The target is the DUF4440 domain-containing protein from Streptomyces.

Target sequence: MTATDDERIQGLWDAMARGWAEGDAHSFAAVFAEDCDFTTVRGEKPPGRAGIAAGHDQLFRTAYRSTRLDARVQSIRYPRPDLATVNVESTVVASDGTSLARTHALAVVERDVAAGADGAWRITAFHNMVPAPRPATPPASEN

Starting binder, the first template: SAGGKINPHIKDFLYMLLDELIDLYRNPEATEEEKRAAKRRARKGIREVRPEFGGDPDFQAIVALIEEEIRR

Computed backbone of the complex, before any changes:
């Protein structure tokens, strides 16, 4: 594995962020495989790249209009030469700098082995989550 | 007019607004300003998505939960 693979994988998040900033759901979703196994924070599974694109198009036209995605890749590990796991923290930032959402994800990325060592990398699974909140006070005797 | 159906990503957005409110009211260290800010974000978020999805029963049900938490 070389720094070139690290750069290619980082490029997936760079392209995702560019698509987000442009409000272009097609460009945003292009980094995901057509049959990507995406799991939302609530545990739902949009149907592949098309479902990911449709849902983000709705967000870009409404709550996430004029926002940007600040993605920070925290680690890339290569269990196999054509398979990587990526931990990433993402923040949705409003035009005034306010953080609207912060998520963590584990992504599985795979290189197209039919194209050999120069094959494109794609996100084939993406598991989104929000870290658990601070411990809640038990709701027993309420005041 | 508001005939759109929400999808998993819009649901994620709405439920994150709800969860933030619930977590803050359960947190004894949460400040009144943090609670007020979360209410403002929730109201704004609902306003942003209501024109497209306001006729969807799933949207209506989630928003009702959020609005109940705002009123606490």
């Amino acid at each position: 594995m070389t720094a070139t693979d690290d750069e290619r994988i980082q490029g997936l998040w760079d392209a995702m962020a560019r698509g987000w900033a442009e409000g272009d759901a097609h460009s945003f979703a292009a980094v995901f495989a057509e049959d990507c196994d995406f799991t939302t924070v609530r545990g739902e599974k949009p149907p592949g790249r098309a479902g990911i694109a449709a849902g983000h198009d709705q967000l870009f036209r409404t709550a996430y209009r004029s926002t940007r995605l600040d993605a920070r890749v925290q680690s890339i590990r290569y269990p196999r030469p054509d398979l990587a796991t990526v931990n990433v923290e993402s923040t949705v930032v409003a035009s005034d700098g306010t953080s609207l959402a912060r998520t963590h994800a584990l992504a599985v990325v795979e290189r197209d082995v039919a194209a050999g060592a120069d094959g494109a990398w794609r996100i084939t699974a993406f598991h989104n989550m929000v870290p658990a909140p601070r411990p809640a006070t038990p709701p027993a005797s309420e005041n | 007019s508001a005939g759109g159906k929400i999808n998993p990503h819009i649901k994620d957005f709405l439920y994150m607004l709800l969860d933030e409110l619930i977590d803050l009211y359960r947190n004894p260290e949460a400040t009144e300003e943090e609670k007020r800010a979360a209410k403002r974000r929730a109201r704004k978020g609902i306003r942003e998505v209501r024109p497209e999805f306001g006729g969807d029963p799933d949207f209506q049900a989630i928003v009702a939960l959020i609005e109940e938490e705002i009123r606490r």

Every structure and every outcome below is computed, each effect being judged by comparing a predicted complex with that of the template; nothing here is measured.

Is it true that I10Q, D19E and F53Y together would leave binding to the target unaffected? In the template, I10 on the binder's first helix packs against the target's Q58 and L59, F53 on the second helix packs against Q58, and D19 has no steady contact.

Prediction: No, binding would drop sharply, so the template stays. Q10 and Y53 still reach the same target residues, and E19 even forms a salt bridge with the target's R42. A likely cost is the polar Q10 sitting where a greasy side chain had covered L59, but the three substitutions are not separated.

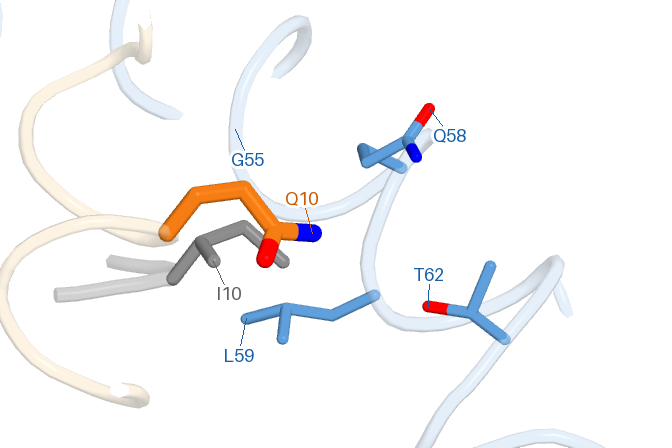
I10Q beside the target's G55, Q58, L59 and T62, with the old side chain in gray, the new one in orange and target residues in blue. Only one of the repeated predictions is pictured each time, with dashes for its possible hydrogen bonds; only those that persist from model to model count as bonds in the text.

Evaluate the effect of P8Y, I10H and D23L on the affinity of the binder for the target. All three positions lie on the binder's first helix: P8 packs against the target's E44 and P46, I10 against Q58 and L59, and D23 against P133.

Prediction: Affinity decreases by a large margin, and the template is kept. The predicted complex is too uncertain for any new contact to be read from it. H10 is more polar than I10, which may suit L59 poorly, though the blame could lie with any of the three.

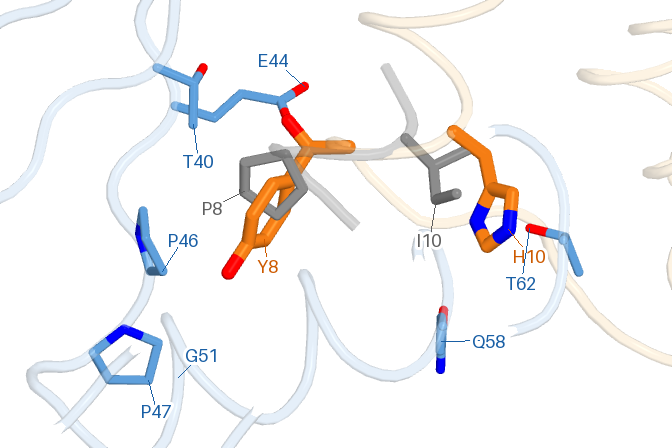
P8Y and I10H near the target's T40, E44, P46, P47, G51, Q58 and T62.

Tell me whether K5P affects how the binder binds the target. K5 sits in the loop before the binder's first helix and makes only a glancing contact with the target's Q58.

Prediction: It seems to: binding weakens, and the template is unchanged. P5 has no steady contact. Nearby, the binder's N7 gives up its H-bond to Q58 and packs against G55 instead, while K11 now packs against E44. The lost H-bond may explain the decline, since proline can reshape a loop.

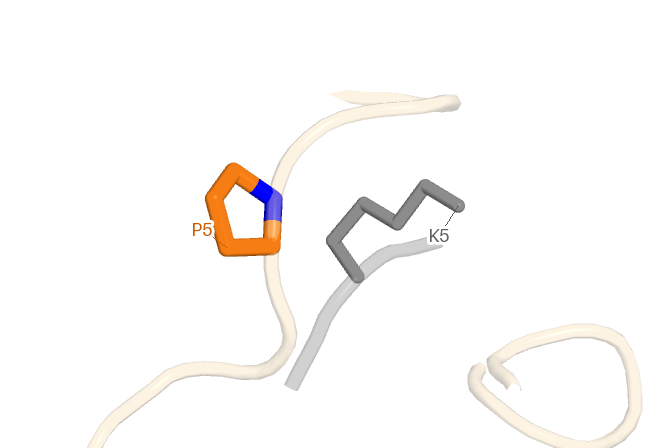
K5P, with the old binder laid onto the new pose and no target residue close enough to be drawn.

Would F13E, D23S and E48S together hurt how this binder sticks to the target? F13, on the binder's first helix, packs against the target's L59, A63 and Y64; D23, further along that helix, packs against P133; E48, on the second helix, packs against A63.

Prediction: Yes, it's predicted to hurt, and badly; the template stays. No trustworthy arrangement emerges, so the new contacts remain unknown. One plausible reason is that E13 puts a negative charge among largely nonpolar neighbors, but the other two substitutions may contribute.

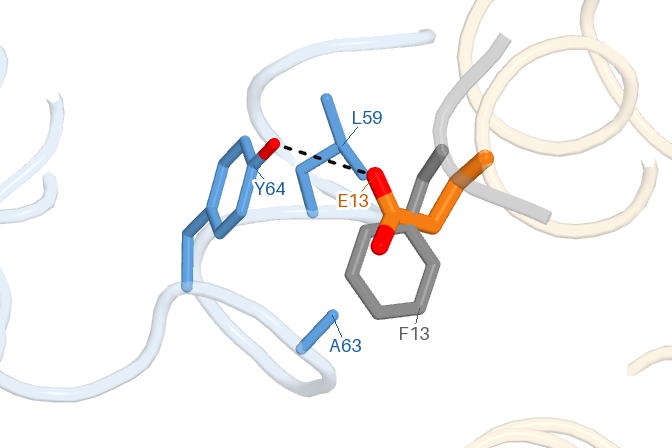
F13E beside the target's L59, A63 and Y64.

Does R26L confer improved recognition of the target? R26 lies near the end of the binder's first helix and has no steady contact with the target.

Prediction: No, recognition worsens, and the template is retained. L26 finds no steady contact either, and the only listed change is that the binder's K11 now packs against the target's E44. The contacts do not explain the loss.

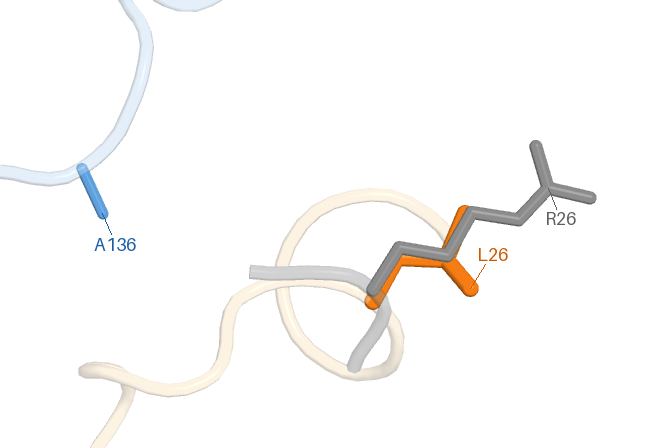
R26L, with the target's A136 drawn.

Had E29Y been chosen, would the binder hold onto the target more firmly? E29 is in the loop between the binder's helices and has no steady contact with the target.

Prediction: No, about as firmly as before, so the template does not change. Y29 does reach the target, packing against A136, T137, P138 and P139, and the binder's neighboring P28 joins in at A136. Yet these added contacts bring no predicted gain, perhaps because this stretch near the target's end contributes little.

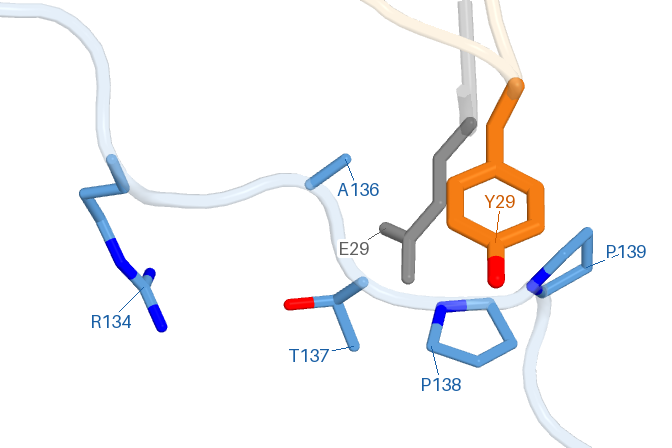
E29Y near the target's R134, A136, T137, P138 and P139.

Is it true that E48R would leave binding to the target unaffected? E48, on the binder's second helix, packs against the target's A63.

Prediction: No, binding would drop sharply, and the template remains. R48 still packs against A63, while the binder's F13 loses its contact with L59 and H9 gains one there. As the only substitution, E48R accounts for the loss itself. The target's positively charged R65 is close by, so reversing the charge at 48 is probably unfavorable.

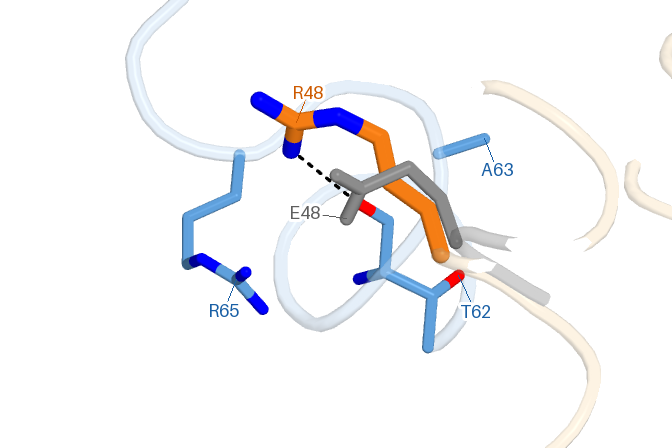
E48R beside the target's T62, A63 and R65.

Evaluate the effect of F13A and R41K on the affinity of the binder for the target. F13, on the binder's first helix, packs against the target's L59, A63 and Y64; R41, on the second helix, has no steady contact.

Prediction: Affinity increases, and both substitutions enter the template. A13 keeps only Y64, while the K41 side chain H-bonds to the backbone of the target's S99 and packs against L100. The binder's E48 now packs against T62 and forms a salt bridge with R65. The smaller A13 may relieve crowding, but the new K41 contacts could matter as much; the pair is not separated.

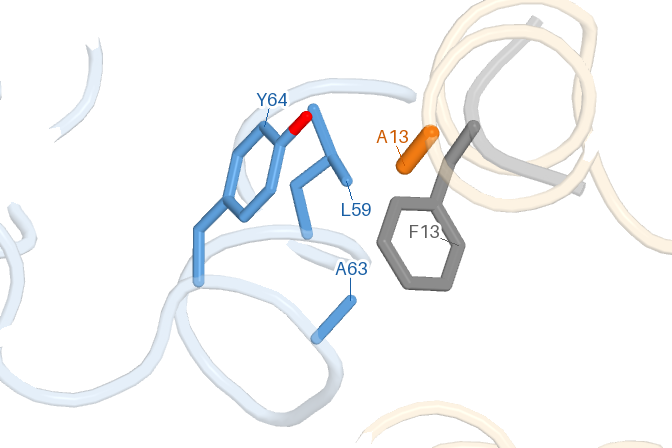
F13A beside the target's L59, A63 and Y64.

Tell me whether D23Q affects how the binder binds the target. D23, on the binder's first helix, packs against the target's P133.

Prediction: It doesn't appear to, and the template stays as it is. Q23 packs against P133 just as D23 does. The negative charge is evidently not needed for this contact, which would fit an uncharged partner such as proline.

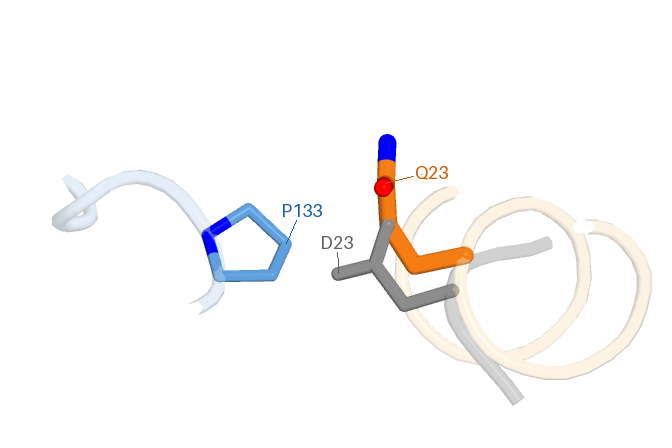
D23Q beside the target's P133.

Would Y15N and V49L together hurt how this binder sticks to the target? Y15, on the binder's first helix, packs against the target's R42; V49, on the second helix, packs against A63.

Prediction: Yes, it's predicted to hurt a great deal, and the template is kept. Both new residues still touch the old partners, and the binder's E29 gains an H-bond to the target's T137. N15 offers less surface than the aromatic Y15, a possible cost against R42, but L49 may share the blame.

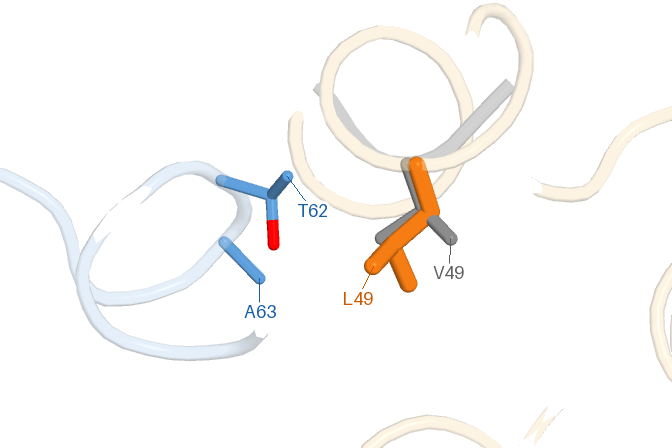
V49L beside the target's T62 and A63.

Does the pair K41S and E52N confer improved recognition of the target? Both positions are on the binder's second helix. K41 H-bonds to the backbone of the target's S99 and packs against L100; E52 forms a salt bridge with R61.

Prediction: No; recognition is unaffected, and the template does not change. S41 only grazes T98 and L100, and N52 only grazes Q58 and T62. Elsewhere, the binder's L17 and E20 pack against L100, and E20 forms a salt bridge with the target's R102. These gains may offset what is lost.

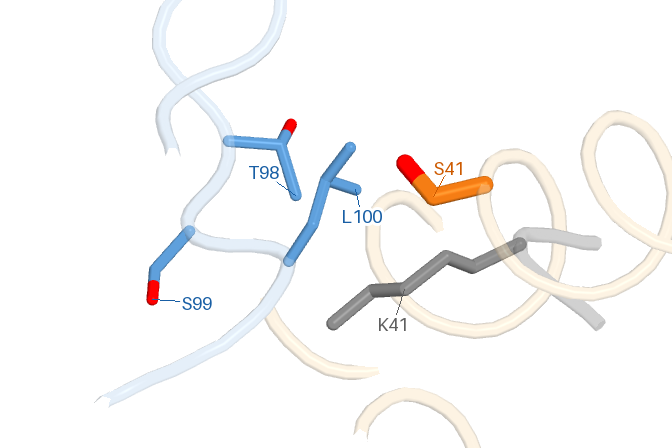
K41S beside the target's T98, S99 and L100.

Had E48Q and E52Y been chosen, would the binder hold onto the target more firmly? On the template's second helix, E48 packs against the target's T62 and forms a salt bridge with R65, while E52 forms a salt bridge with R61.

Prediction: No, much less firmly, and the template is retained. Q48 packs against T62 and A63, Y52 packs against T62, and both salt bridges are gone. Losing the negative charge at 48, near R65, is a plausible part of the cost, though Y52 could contribute too.

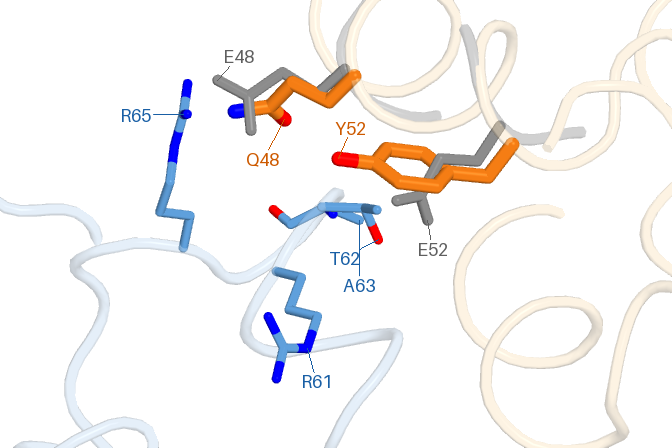
E48Q and E52Y near the target's R61, T62, A63 and R65.

Is it true that A13L, E48Q and F53Y together would leave binding to the target unaffected? A13, on the binder's first helix, packs against the target's Y64; on the second, E48 packs against T62 and pairs with R65, and F53 packs against Q58.

Prediction: No, binding would drop sharply, so the template stays. L13 reaches L59, A63 and Y64, and Y53 adds an H-bond to Q58, but Q48 loses the salt bridge and the binder's K11 loses its own with E44. L13 may simply be too large, though the substitutions cannot be told apart.

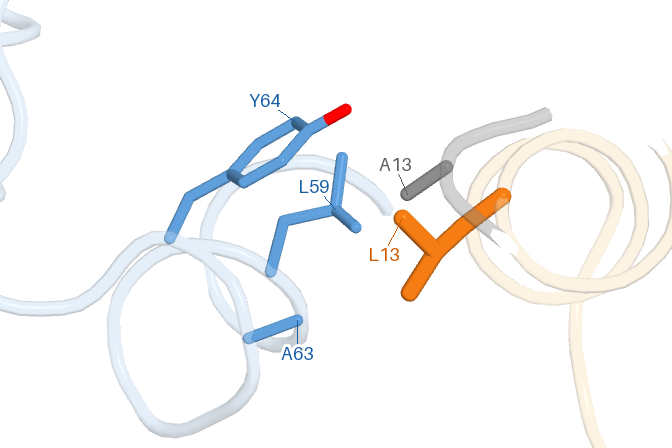
A13L beside the target's L59, A63 and Y64.

Evaluate the effect of H9F on the affinity of the binder for the target. H9, near the start of the binder's first helix, packs against the target's F38, P46, G55, H56 and L59.

Prediction: Affinity increases, and F9 joins the template. It keeps all five contacts and adds T40 and I52. Because this substitution stands alone, the gain belongs to it. The likely reason is that the larger, less polar aromatic ring suits a pocket lined with F38, P46, I52 and L59.

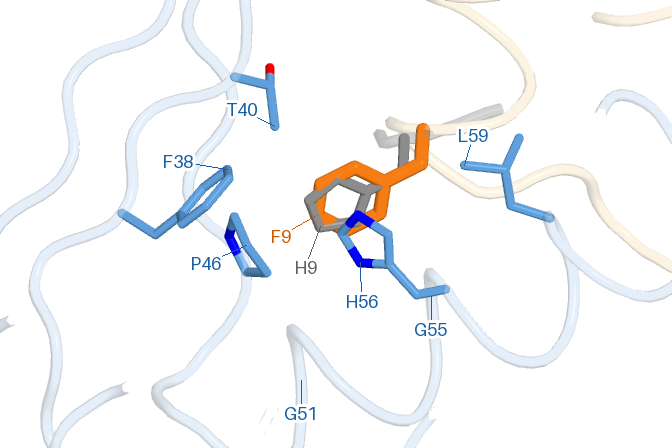
H9F among the target's F38, T40, P46, G51, G55, H56 and L59.

Tell me whether M16I, D23Y and Y25N together affect how the binder binds the target. All are on the binder's first helix: M16 packs against the target's V41 and A101, D23 packs against P133, and Y25 has no steady contact.

Prediction: It seems to: binding improves, and all three substitutions enter the template. I16 packs against A101 and V130, Y23 stays on P133, and N25 remains without steady contact. I16 keeps a nonpolar side chain against nonpolar neighbors, while the aromatic Y23 may suit proline; which one brings the gain is unresolved.

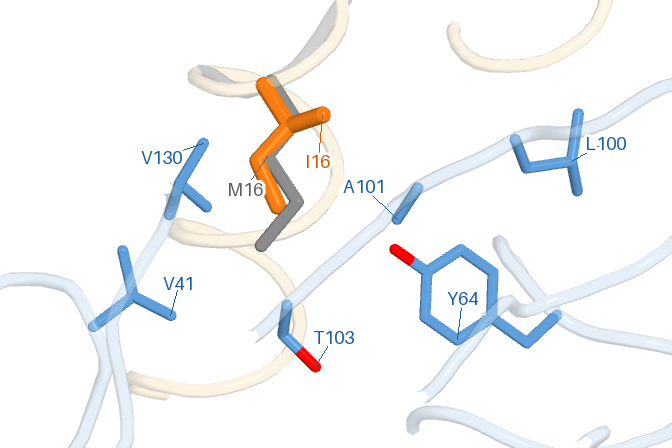
M16I near the target's V41, Y64, L100, A101, T103 and V130.

Would D12S and E48D together hurt how this binder sticks to the target? D12, on the binder's first helix, packs against the target's V41, and its side chain H-bonds to the backbone of V41 and R42. E48, on the second helix, packs against T62 and pairs with R65.

Prediction: No, likely no real effect, and the template is unchanged. S12 only grazes T40, V41 and R42, and D48 only grazes T62 and A63, while the binder's I16 gains contact with V41. The contacts alone do not explain why so much can be lost at no predicted cost, although D48 does preserve the negative charge.

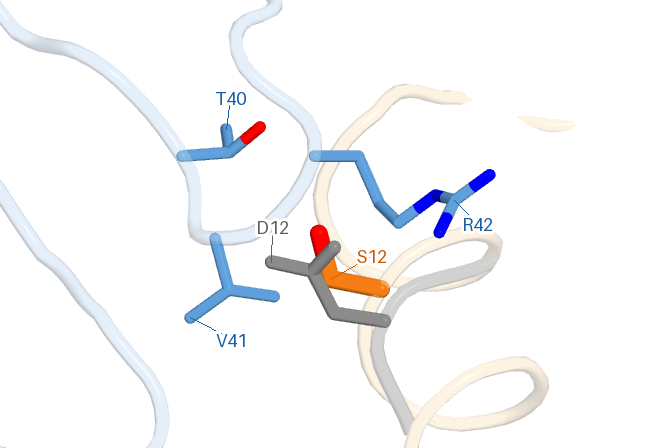
D12S beside the target's T40, V41 and R42.

Does I10G confer improved recognition of the target? I10, on the binder's first helix, packs against the target's Q58 and L59.

Prediction: No, recognition worsens severely, and the template is kept. The complex no longer settles into a readable arrangement. With nothing else altered, the loss traces to this position, probably because glycine has no side chain to cover L59.

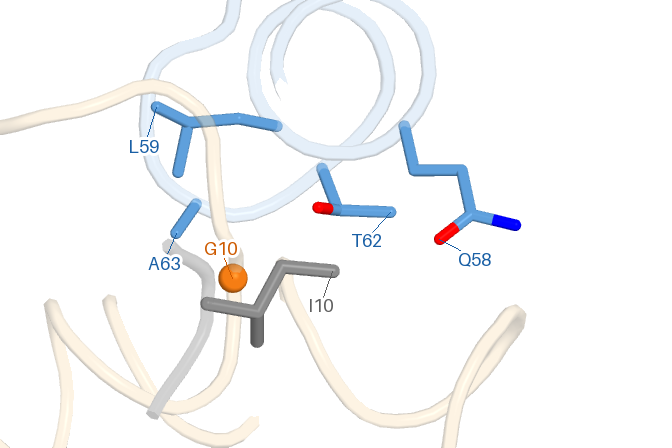
I10G laid onto the earlier design's pose, near the target's Q58, L59, T62 and A63.

Had A13V been chosen, would the binder hold onto the target more firmly? A13, on the binder's first helix, packs against the target's Y64.

Prediction: No, less firmly, and the template stays. V13 touches both A63 and Y64, yet the binder's N7 loses its H-bond to the backbone of G55 and its packing there, and K41 loses T98. Even a modest increase in size at 13 seems to disturb the fit.

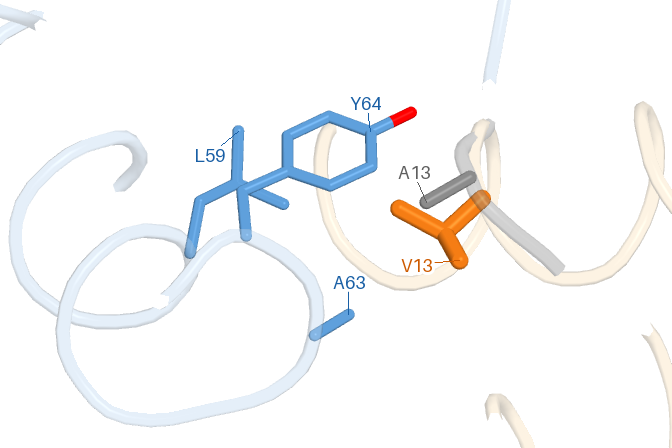
A13V beside the target's L59, A63 and Y64.

Is it true that D12L, Y15R and E48G together would leave binding to the target unaffected? On the template's first helix, D12 H-bonds through its side chain to the backbone of the target's V41 and R42, and Y15 packs against R42; on the second, E48 pairs with R65.

Prediction: No, binding would drop sharply, and the template remains. L12 keeps only the packing against V41, R15 sits near R42, and G48 merely grazes T62 and A63. Repulsion between the like charges of R15 and R42 is a plausible contributor, but the three are not isolated.

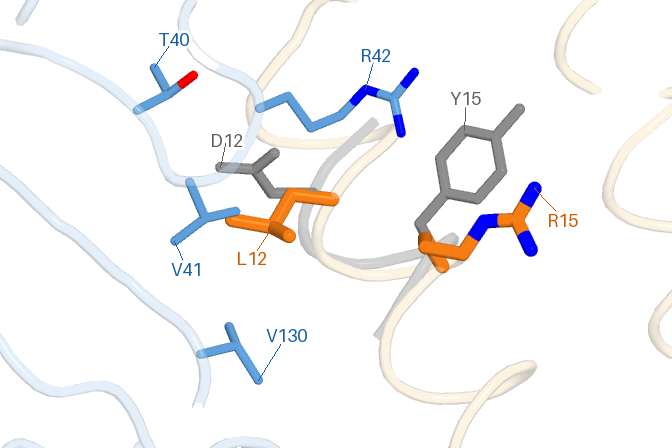
D12L and Y15R near the target's T40, V41, R42 and V130.

The best design overall is the template that comes out of the M16I, D23Y and Y25N trial. It also carries H9F, F13A and R41K, and is predicted to bind far better than the starting binder.

Final binder: SAGGKINPFIKDALYILLDELIYLNRNPEATEEEKRAAKRKARKGIREVRPEFGGDPDFQAIVALIEEEIRR

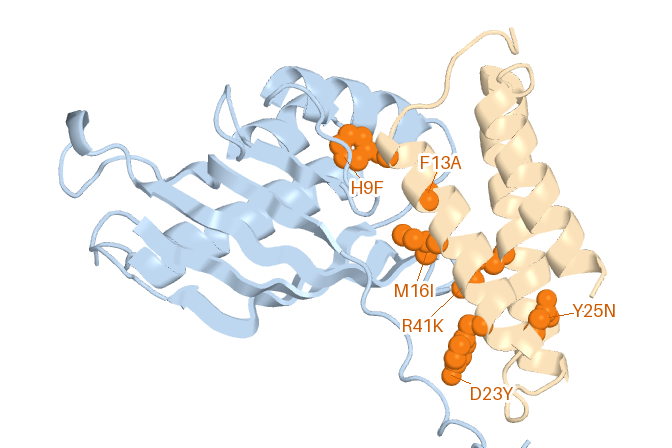
The whole final complex, with the target in pale blue, the binder in pale orange, and the side chains that differ from the start as orange spheres.

What does this target want from a binder? The predictions favor a first helix that presents nonpolar side chains. Position 9 favors a large aromatic, F, against the target's F38, P46, I52 and L59. Position 10 favors I over Q58 and L59: G alone is very costly, and Q and H appear only in losing combinations. Position 13 favors something small. A does best, V alone is worse, and L, E and the original F fare worse in combinations. I at 16 and Y at 23 belong to a winning set, but their separate shares are unknown.

On the second helix, position 48 favors a negative charge near the target's R65. R alone is very harmful, Q, S and G appear only in combinations that fail, and D is tolerated alongside D12S. K at 41 and E at 52 make sensible polar contacts, yet S and N together replace them without predicted loss, so neither looks essential. The same caution applies to D12, whose H-bonds can go when S replaces it.

What to avoid, then, is polarity or missing bulk at 10, extra size at 13 and positive charge at 48. Y15 is best left alone, though N and R there are tried only alongside other changes. Positions without target contact still deserve care, as R26L shows, and added contacts are no guarantee of a gain, as E29Y shows.